Substitutions in a nanobody against a DUF4286 domain-containing protein

The target is a DUF4286 domain-containing protein from the Microgenomates group.

Target sequence: MKVLQWSMTIPNNKEQAFIKWFDEFAGPTLEGFGAKKHELHKVEDKQIIGRQTLEKNRFIERVYFEDSFNLPDYFTNVKNNSEAHKLSQSYEEIFGATDIELRILVSP

Starting nanobody, numbered sequentially along the chain: EVQLVESGGGLVQPGGSLRLSCAASGFDIWYAVQSWVRQAPGKGLEWIGRIINMININYNPSLKSLVTISRDNSKNTLYLQMNSLRAEDTATYYCATRSYDDQDPDKYYWGQGTTVTVSS

Co-folded model of the target and the binder:
């Protein structure tokens, strides 16, 4: 599996709406773009091992693709698709997401 | 201010077709969950279907073959297409909306309704 891992901070007052929106809309929409699976996790504030982080209300989104999936073509298609673009804007514009990071996870 | 205004109701003959509209103002329907609900005279509310964005649409199984829900985001308007209308489809039709952009994302707003009468 190839995994797109997004991480972001969501304001406390937007958290409930963000979780509901992701479960009802954003996740299913991403599967319509070719993802096999989607997940959303809230990061516990307290670091168990390692340096204590000051991050609060951190969320991790994972979107799973088959190894044969062409991620470069996917990113190009997202840029050219107005609905996909509006989906990506919603994180910041509606839910106030900050410190957005994207990592690609691959099998070693 | 959130407002929902249904229109397109009226008198129609059995077997006919009708398209209802729900014009929204005060929010962007792209961030909304919208539903069509009807109430026949002397009856309770009957859920017709729900749309989240343009691709996540769920219908009441008993009405699925008769109705189509759609949205035009550029007009901020929800639609209900009804075909092969029968006398039993006589009802007041409402749109109900909640928004992820609202302070309470579980609060529903309702329009005033539009009345459809199916009669010879």
């Amino acid at each position: 599996m190839k995994v797109l891992q997004w991480s972001m901070t969501i304001p406390n007052n937007k958290e409930q709406a963000f979780i509901k929106w992701f479960d009802e809309f954003a996740g299913p929409t991403l599967e319509g773009f070719g993802a096999k699976k989607h997940e959303l996790h809230k990061v516990e504030d307290k670091q168990i091992i390692g340096r204590q982080t000051l991050e609060k209300n951190r969320f991790i989104e994972r979107v799973y693709f088959e190894d044969s999936f062409n991620l470069p073509d996917y990113f190009t298609n997202v840029k050219n698709n107005s609905e996909a673009h509006k989906l990506s804007q919603s994180y910041e514009e509606i839910f106030g997401a900050t410190d957005i990071e994207l990592r690609i996870l691959v099998s070693p | 201010e959130v407002q929902l205004v249904e229109s397109g109701g009226g008198l129609v003959q059995p077997g006919g077709s009708l398209r209802l509209s729900c014009a929204a103002s005060g929010f962007d329907i792209w961030y909304a969950v919208q539903s069509w609900v009807r109430q026949a005279p002397g009856k309770g509310l009957e859920w017709i279907g729900r749309i989240i964005n343009m691709i996540n649409i769920n219908y009441n199984p008993s009405l699925k073959s008769l109705v189509t829900i759609s949205r035009d985001n550029s007009k901020n308007t929800l639609y209900l297409q009804m075909n092969s209308l029968r006398a039993e489809d006589t009802a007041t039709y409402y749109c109900a909306t909640r928004s992820y952009d609202d302070q309470d994302p579980d609060k529903y707003y309702w329009g005033q309704g539009t009345t459809v009468t199916v009669s010879s």

The structures and outcomes described here are computed predictions, and none has been checked by experiment.

The first step changes the binder's Ile52 to Asn in CDR2, where the isoleucine rests against the target's Glu24 and Phe25. Predicted binding is weaker than for the starting design, so Ile52 stays. The variant cannot be placed reliably on the target, but a polar amide is probably a poor replacement for a hydrocarbon beside an aromatic ring.

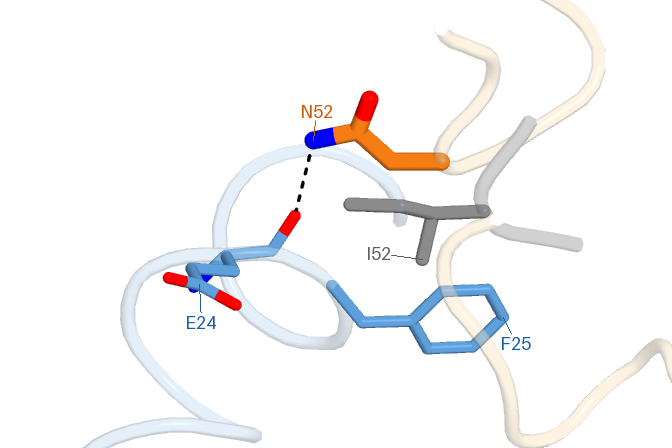
Ile52 to Asn, with the old side chain in gray, the new one in orange and the target's Glu24 and Phe25 in blue. The close-ups each come from a single predicted structure, whose polar contacts are dashed; the description keeps to bonds found in a majority of the models.

Pro105 to Glu alters a CDR3 residue that lies against the target's Ala17. It comes out behind in the prediction and is dropped. No dependable bound structure emerges; the loop may need proline's rigidity, or a charge may sit poorly against the small, nonpolar alanine.

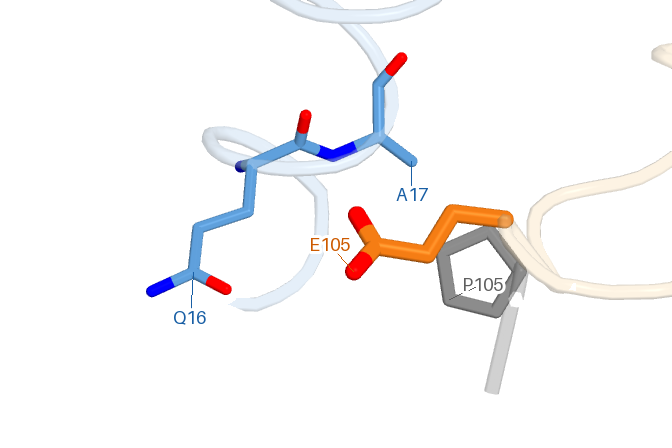
Pro105 to Glu, beside the target's Gln16 and Ala17.

Also in CDR3, Gln103 to Asp replaces a residue with no steady hold on the target. The substitution is predicted to boost binding and is carried forward. The aspartate has no consistent partner in this model either, so the contacts do not explain the gain.

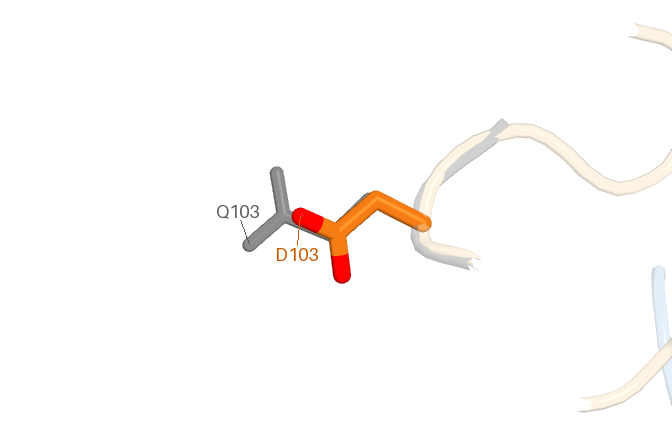
Gln103 to Asp, with no target residue near enough to be drawn.

With Asp103 in place, the next step changes Asn56 to Asp in CDR2. The asparagine only grazes the target's Glu24, Phe25, Pro28 and Thr29. Predicted binding is weaker, and Asn56 is retained. The variant's placement is uncertain, though repulsion between the new carboxylate and Glu24 is a plausible cause.

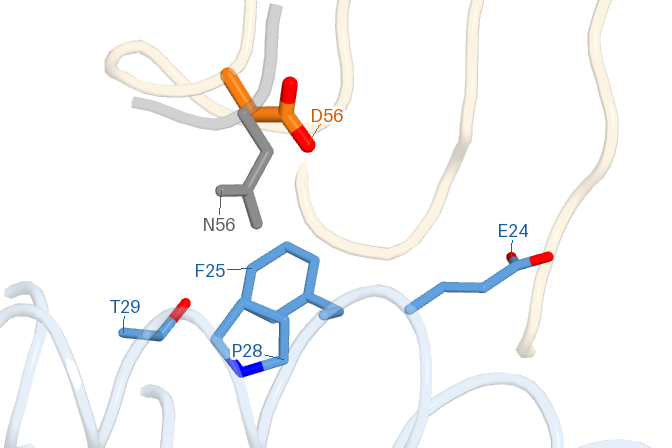
Asn56 to Asp, near the target's Glu24, Phe25, Pro28 and Thr29.

In CDR1, Tyr31 to Gln replaces a side chain that packs against the target's Lys86, Ser90 and Ile94 and hydrogen bonds to Ser90. This is predicted to diminish binding greatly, and the tyrosine stays. The model finds no convincing arrangement for the complex, perhaps because a shorter, flexible side chain cannot cover the same stretch of helix.

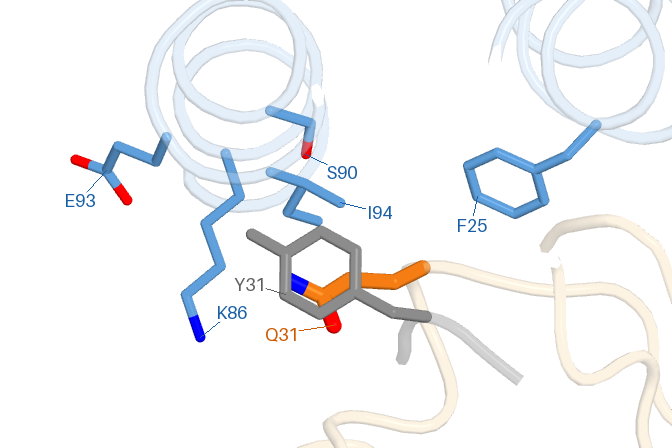
Tyr31 to Gln, with target residues including Lys86, Ser90 and Ile94.

Pro105 to Lys puts a positive charge where the binder's proline meets the target's Ala17. The variant falls far behind the best design so far in the prediction and is set aside, with no trustworthy contacts to inspect. Since both charges fare poorly here, the likelier problem is the loss of proline's compact shape or backbone constraint.

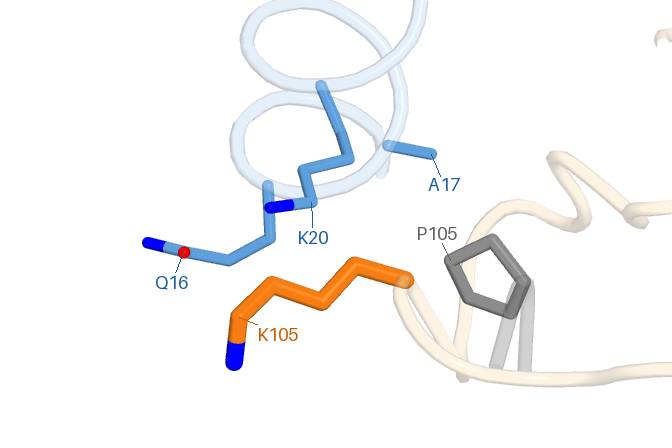
Pro105 to Lys, beside the target's Gln16, Ala17 and Lys20.

Asn53 to Ser shortens a CDR2 residue that touches the target's Phe25 and hydrogen bonds to its Thr29. Predicted binding is much stronger, and this becomes the best design so far. Serine keeps the Phe25 contact without the hydrogen bond. The contacts alone do not account for the gain, although a smaller residue may let the loop settle more comfortably against the helix.

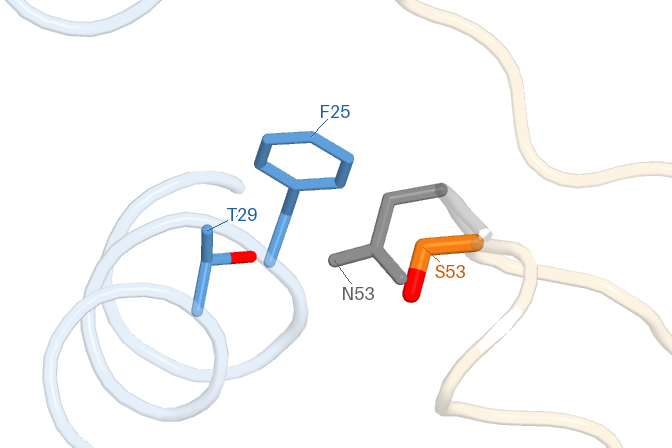
Asn53 to Ser, with the target's Phe25 and Thr29.

Tyr31 to Gln is then tried in the design carrying Ser53 and Asp103. The tyrosine still lies along the target's Lys86, Ser90 and Ile94, with its hydrogen bond to Ser90. The substitution is again predicted to be very harmful and is discarded. The complex is once more poorly defined, suggesting that the CDR2 change does not relieve the dependence on Tyr31.

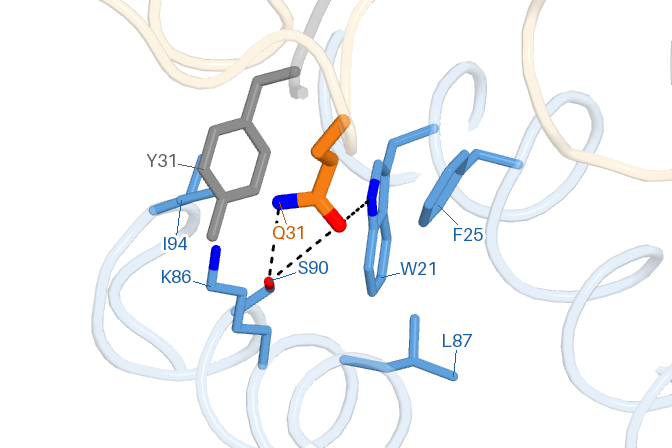
Tyr31 to Gln, among the target's Trp21, Phe25, Lys86, Leu87, Ser90 and Ile94.

Asp103 to Tyr replaces a binder aspartate that, in the best design so far, now forms a salt bridge with the target's Lys14. Predicted binding weakens, so Asp103 remains. The tyrosine leans on the target's Asn13 and Lys14, but this packing seems to be worth less than the charge pair. Attraction to Lys14 might also underlie aspartate's earlier advantage over glutamine.

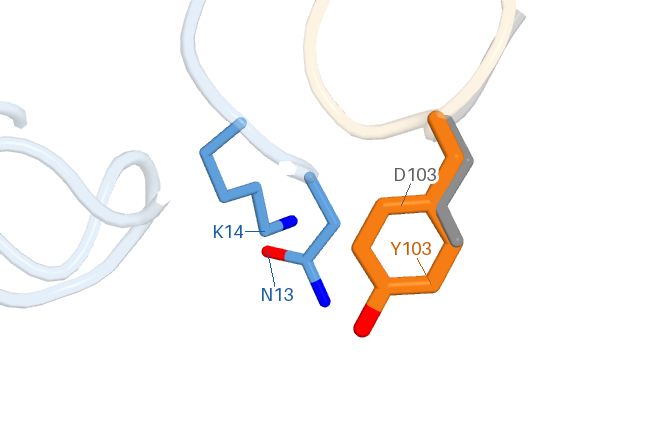
Asp103 to Tyr, next to the target's Asn13 and Lys14.

Tyr31 to Leu puts a branched hydrocarbon in place of the binder side chain that contacts the target's Lys86, Ser90 and Ile94. It comes out far behind in the prediction and is not kept. No clear binding geometry is obtained. Hydrophobicity alone appears insufficient, as leucine has neither the flat ring nor a hydroxyl to offer Ser90.

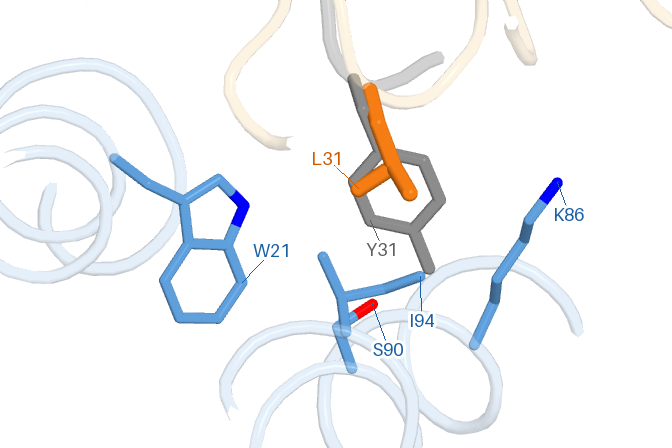
Tyr31 to Leu, with the target's Trp21, Lys86, Ser90 and Ile94.

Tyr31 to Phe removes only the hydroxyl from the binder residue that hydrogen bonds to the target's Ser90. Predicted binding is much weaker, and tyrosine is retained. Phenylalanine still packs against the target's Lys86, Ser90 and Ile94, and the binder's Asp101 even gains a salt bridge to the target's Lys14. The Ser90 hydrogen bond is gone, however, which points to the hydroxyl as a major part of tyrosine's contribution.

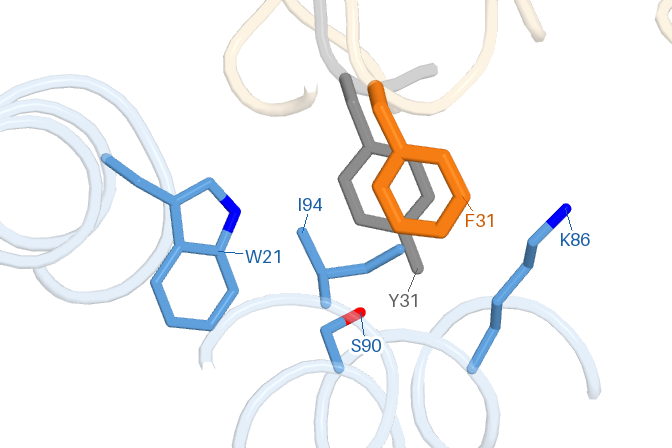
Tyr31 to Phe, with the target's Trp21, Lys86, Ser90 and Ile94.

In CDR2, Met54 to Arg changes a residue that has no persistent target contact in the best design so far. The substitution is predicted to be helpful and joins Ser53 and Asp103. Arginine forms a salt bridge with the target's Glu83, so the gain probably comes from a long, positive side chain pairing with an acid in a way methionine cannot.

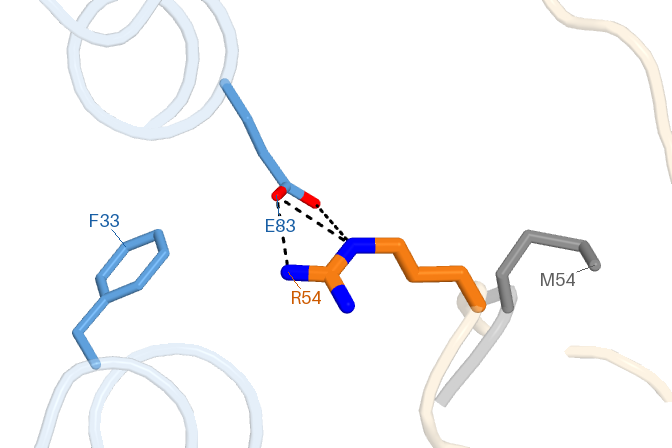
Met54 to Arg, near the target's Phe33 and Glu83.

Tyr31 to His places a smaller, polar ring where the binder meets the target's Lys86, Ser90 and Ile94. Predicted binding drops sharply, and the change is rejected. Histidine instead hydrogen bonds to the target's Trp21 and rests on its Phe25. Elsewhere, the binder's Trp30 trades the target's Leu87 for Glu83, its Tyr100 trades the target's Lys20 for Phe25, and its Ser53 leaves Phe25. Histidine seems unable to reproduce tyrosine's reach to Ser90, and the rearranged interface apparently does not compensate.

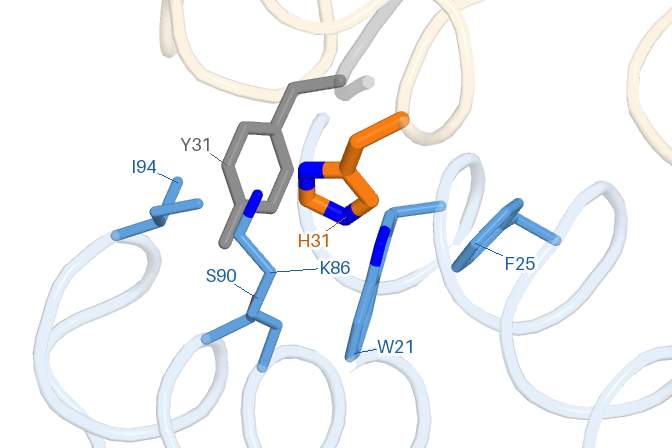
Tyr31 to His, among the target's Trp21, Phe25, Lys86, Ser90 and Ile94.

Asp106 to Glu lengthens a CDR3 side chain that hydrogen bonds to the target's Gln16 and forms a salt bridge with its Lys20. This is predicted to diminish binding, so Asp106 stays. Glutamate merely brushes Gln16 and loses the salt bridge. With the charge unchanged, the position of the carboxylate is probably what matters.

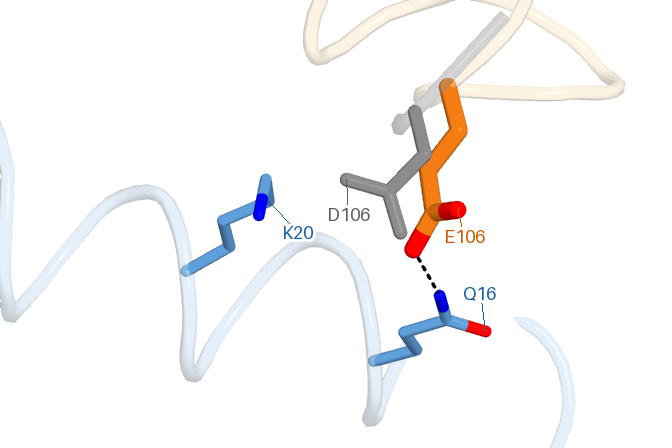
Asp106 to Glu, beside the target's Gln16 and Lys20.

Arg98 to Leu removes a CDR3 charge that pairs with the target's Glu24 but also sits close to its positively charged Lys20. Predicted binding is far weaker, and arginine is kept. The variant has no well-defined position on the target. The salt bridge likely outweighs any repulsion from Lys20, and leucine offers little to either charged residue.

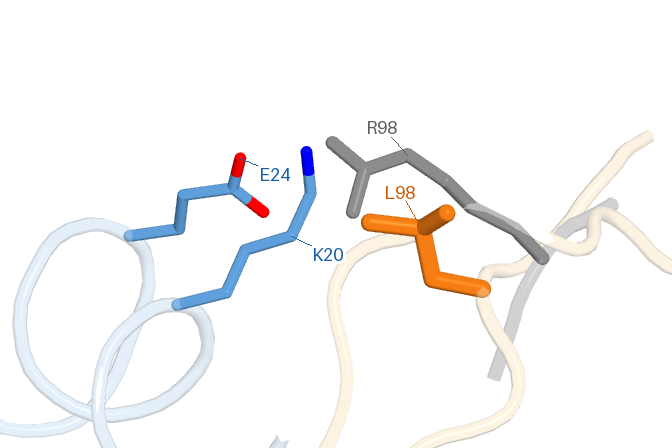
Arg98 to Leu, with the target's Lys20 and Glu24.

Asp101 to Ile makes a CDR3 residue hydrophobic where it lies against the target's Ile94. The variant comes out behind in the prediction and is not carried forward. Isoleucine keeps the Ile94 contact, while the binder's Asp106 loses its hydrogen bond to the target's Gln16. The branched side chain may shift the loop, at a cost several residues away.

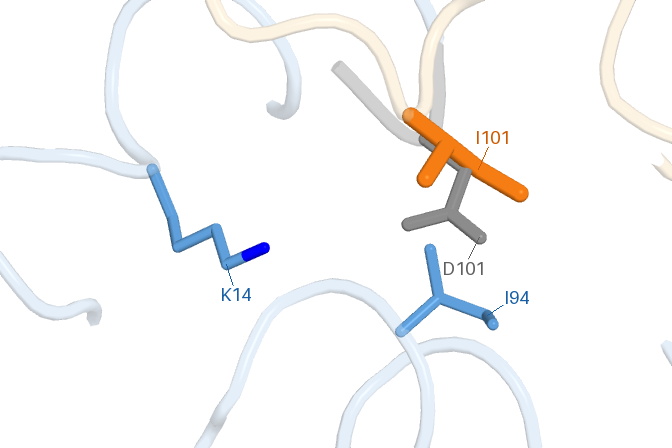
Asp101 to Ile, with the target's Lys14 and Ile94.

Asp106 to Ser puts a small, neutral residue in place of the binder acid that engages the target's Gln16 and Lys20. It is predicted to be very harmful, and the aspartate is retained. The resulting contacts are too uncertain to read. The larger penalty than with glutamate suggests that the negative charge counts as well as its placement.

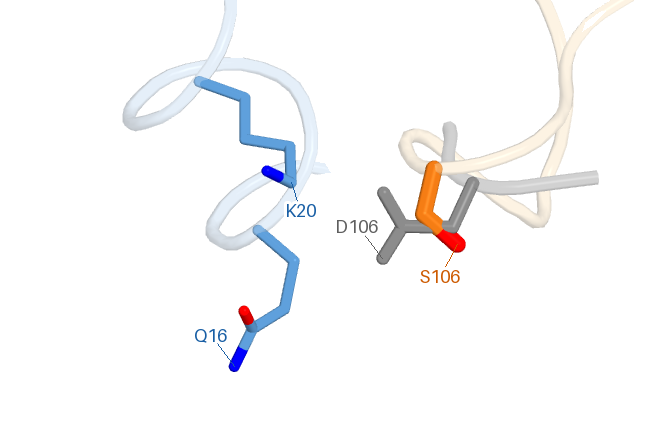
Asp106 to Ser, beside the target's Gln16 and Lys20.

Tyr31 to Arg brings a long, positive side chain to the binder position that touches the target's Lys86, Ser90 and Ile94. Predicted binding is much weaker, and Tyr31 stays. Arginine keeps the Ile94 contact and forms a salt bridge with the target's Glu93, but makes no hydrogen bond to Ser90. The binder's Arg98, Asp101 and Asp103 gain contacts with the target's Lys20, Lys14 and Asn13, respectively. Meanwhile, the binder's Asp28 loses its salt bridge to the target's Lys86, and its Trp30 comes off the target's Phe25 and Leu87. The new interactions apparently cannot make up for this loosening of CDR1.

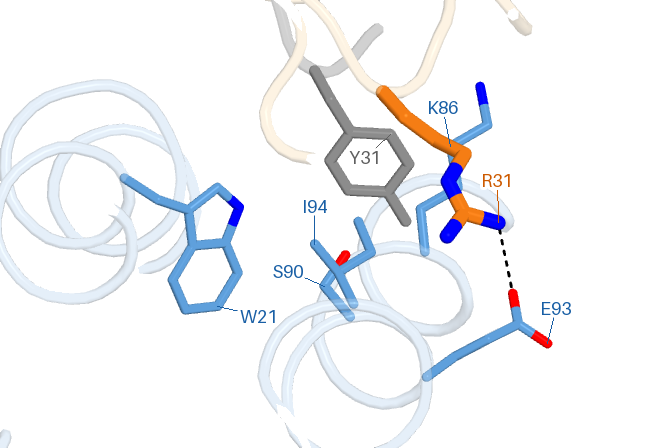
Tyr31 to Arg, among the target's Trp21, Lys86, Ser90, Glu93 and Ile94.

The best design overall carries Asn53 to Ser, Met54 to Arg and Gln103 to Asp. Its predicted binding is much stronger than that of the start, and its interface is modelled with moderate confidence.

Final sequence: EVQLVESGGGLVQPGGSLRLSCAASGFDIWYAVQSWVRQAPGKGLEWIGRIISRININYNPSLKSLVTISRDNSKNTLYLQMNSLRAEDTATYYCATRSYDDDDPDKYYWGQGTTVTVSS

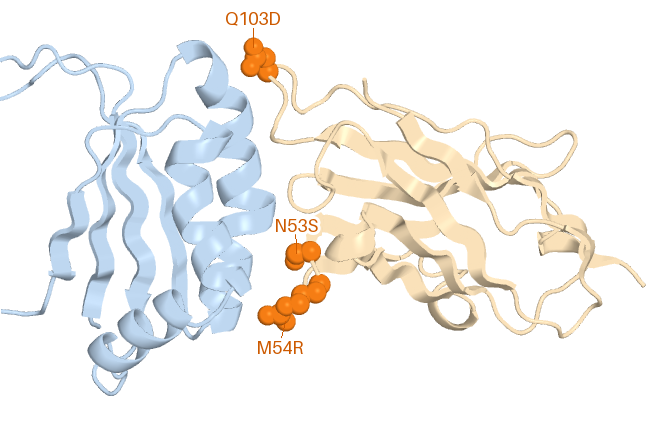
The whole final complex, with the target in pale blue, the binder in pale orange and the side chains that differ from the start as orange spheres.

The predictions favor a binder that covers the nonpolar parts of this helical surface and pairs with the charges around them. The clearest preference is tyrosine at binder position 31, where it packs on the target's Lys86 and Ile94 and hydrogen bonds to Ser90; Gln, Leu, Phe, His and Arg all fall far short. Against the target's Phe25, the favored binder residues are a hydrophobic Ile52 and a small Ser53, while Pro105 suits the surface at the target's Ala17. The binder's Trp30 lies on the target's Phe25, Lys86 and Leu87, its Tyr100 on the target's Lys20, Trp21, Glu24 and Phe95, and its Asp28 pairs with Lys86. These appear to carry part of the interface, although no substitution tests them.

The favored charge pairs, binder residue first, are Arg54 with Glu83, Arg98 with Glu24, Asp103 with Lys14, and Asp106 with Lys20. The predictions argue against an acid at binder position 56, either charge at 105, a longer or neutral side chain at 106, and aliphatic replacements at 98 or 101. They also caution against taking a similar side chain to be an equivalent one, since removing the hydroxyl of Tyr31 or adding a methylene to Asp106 is enough to weaken predicted binding.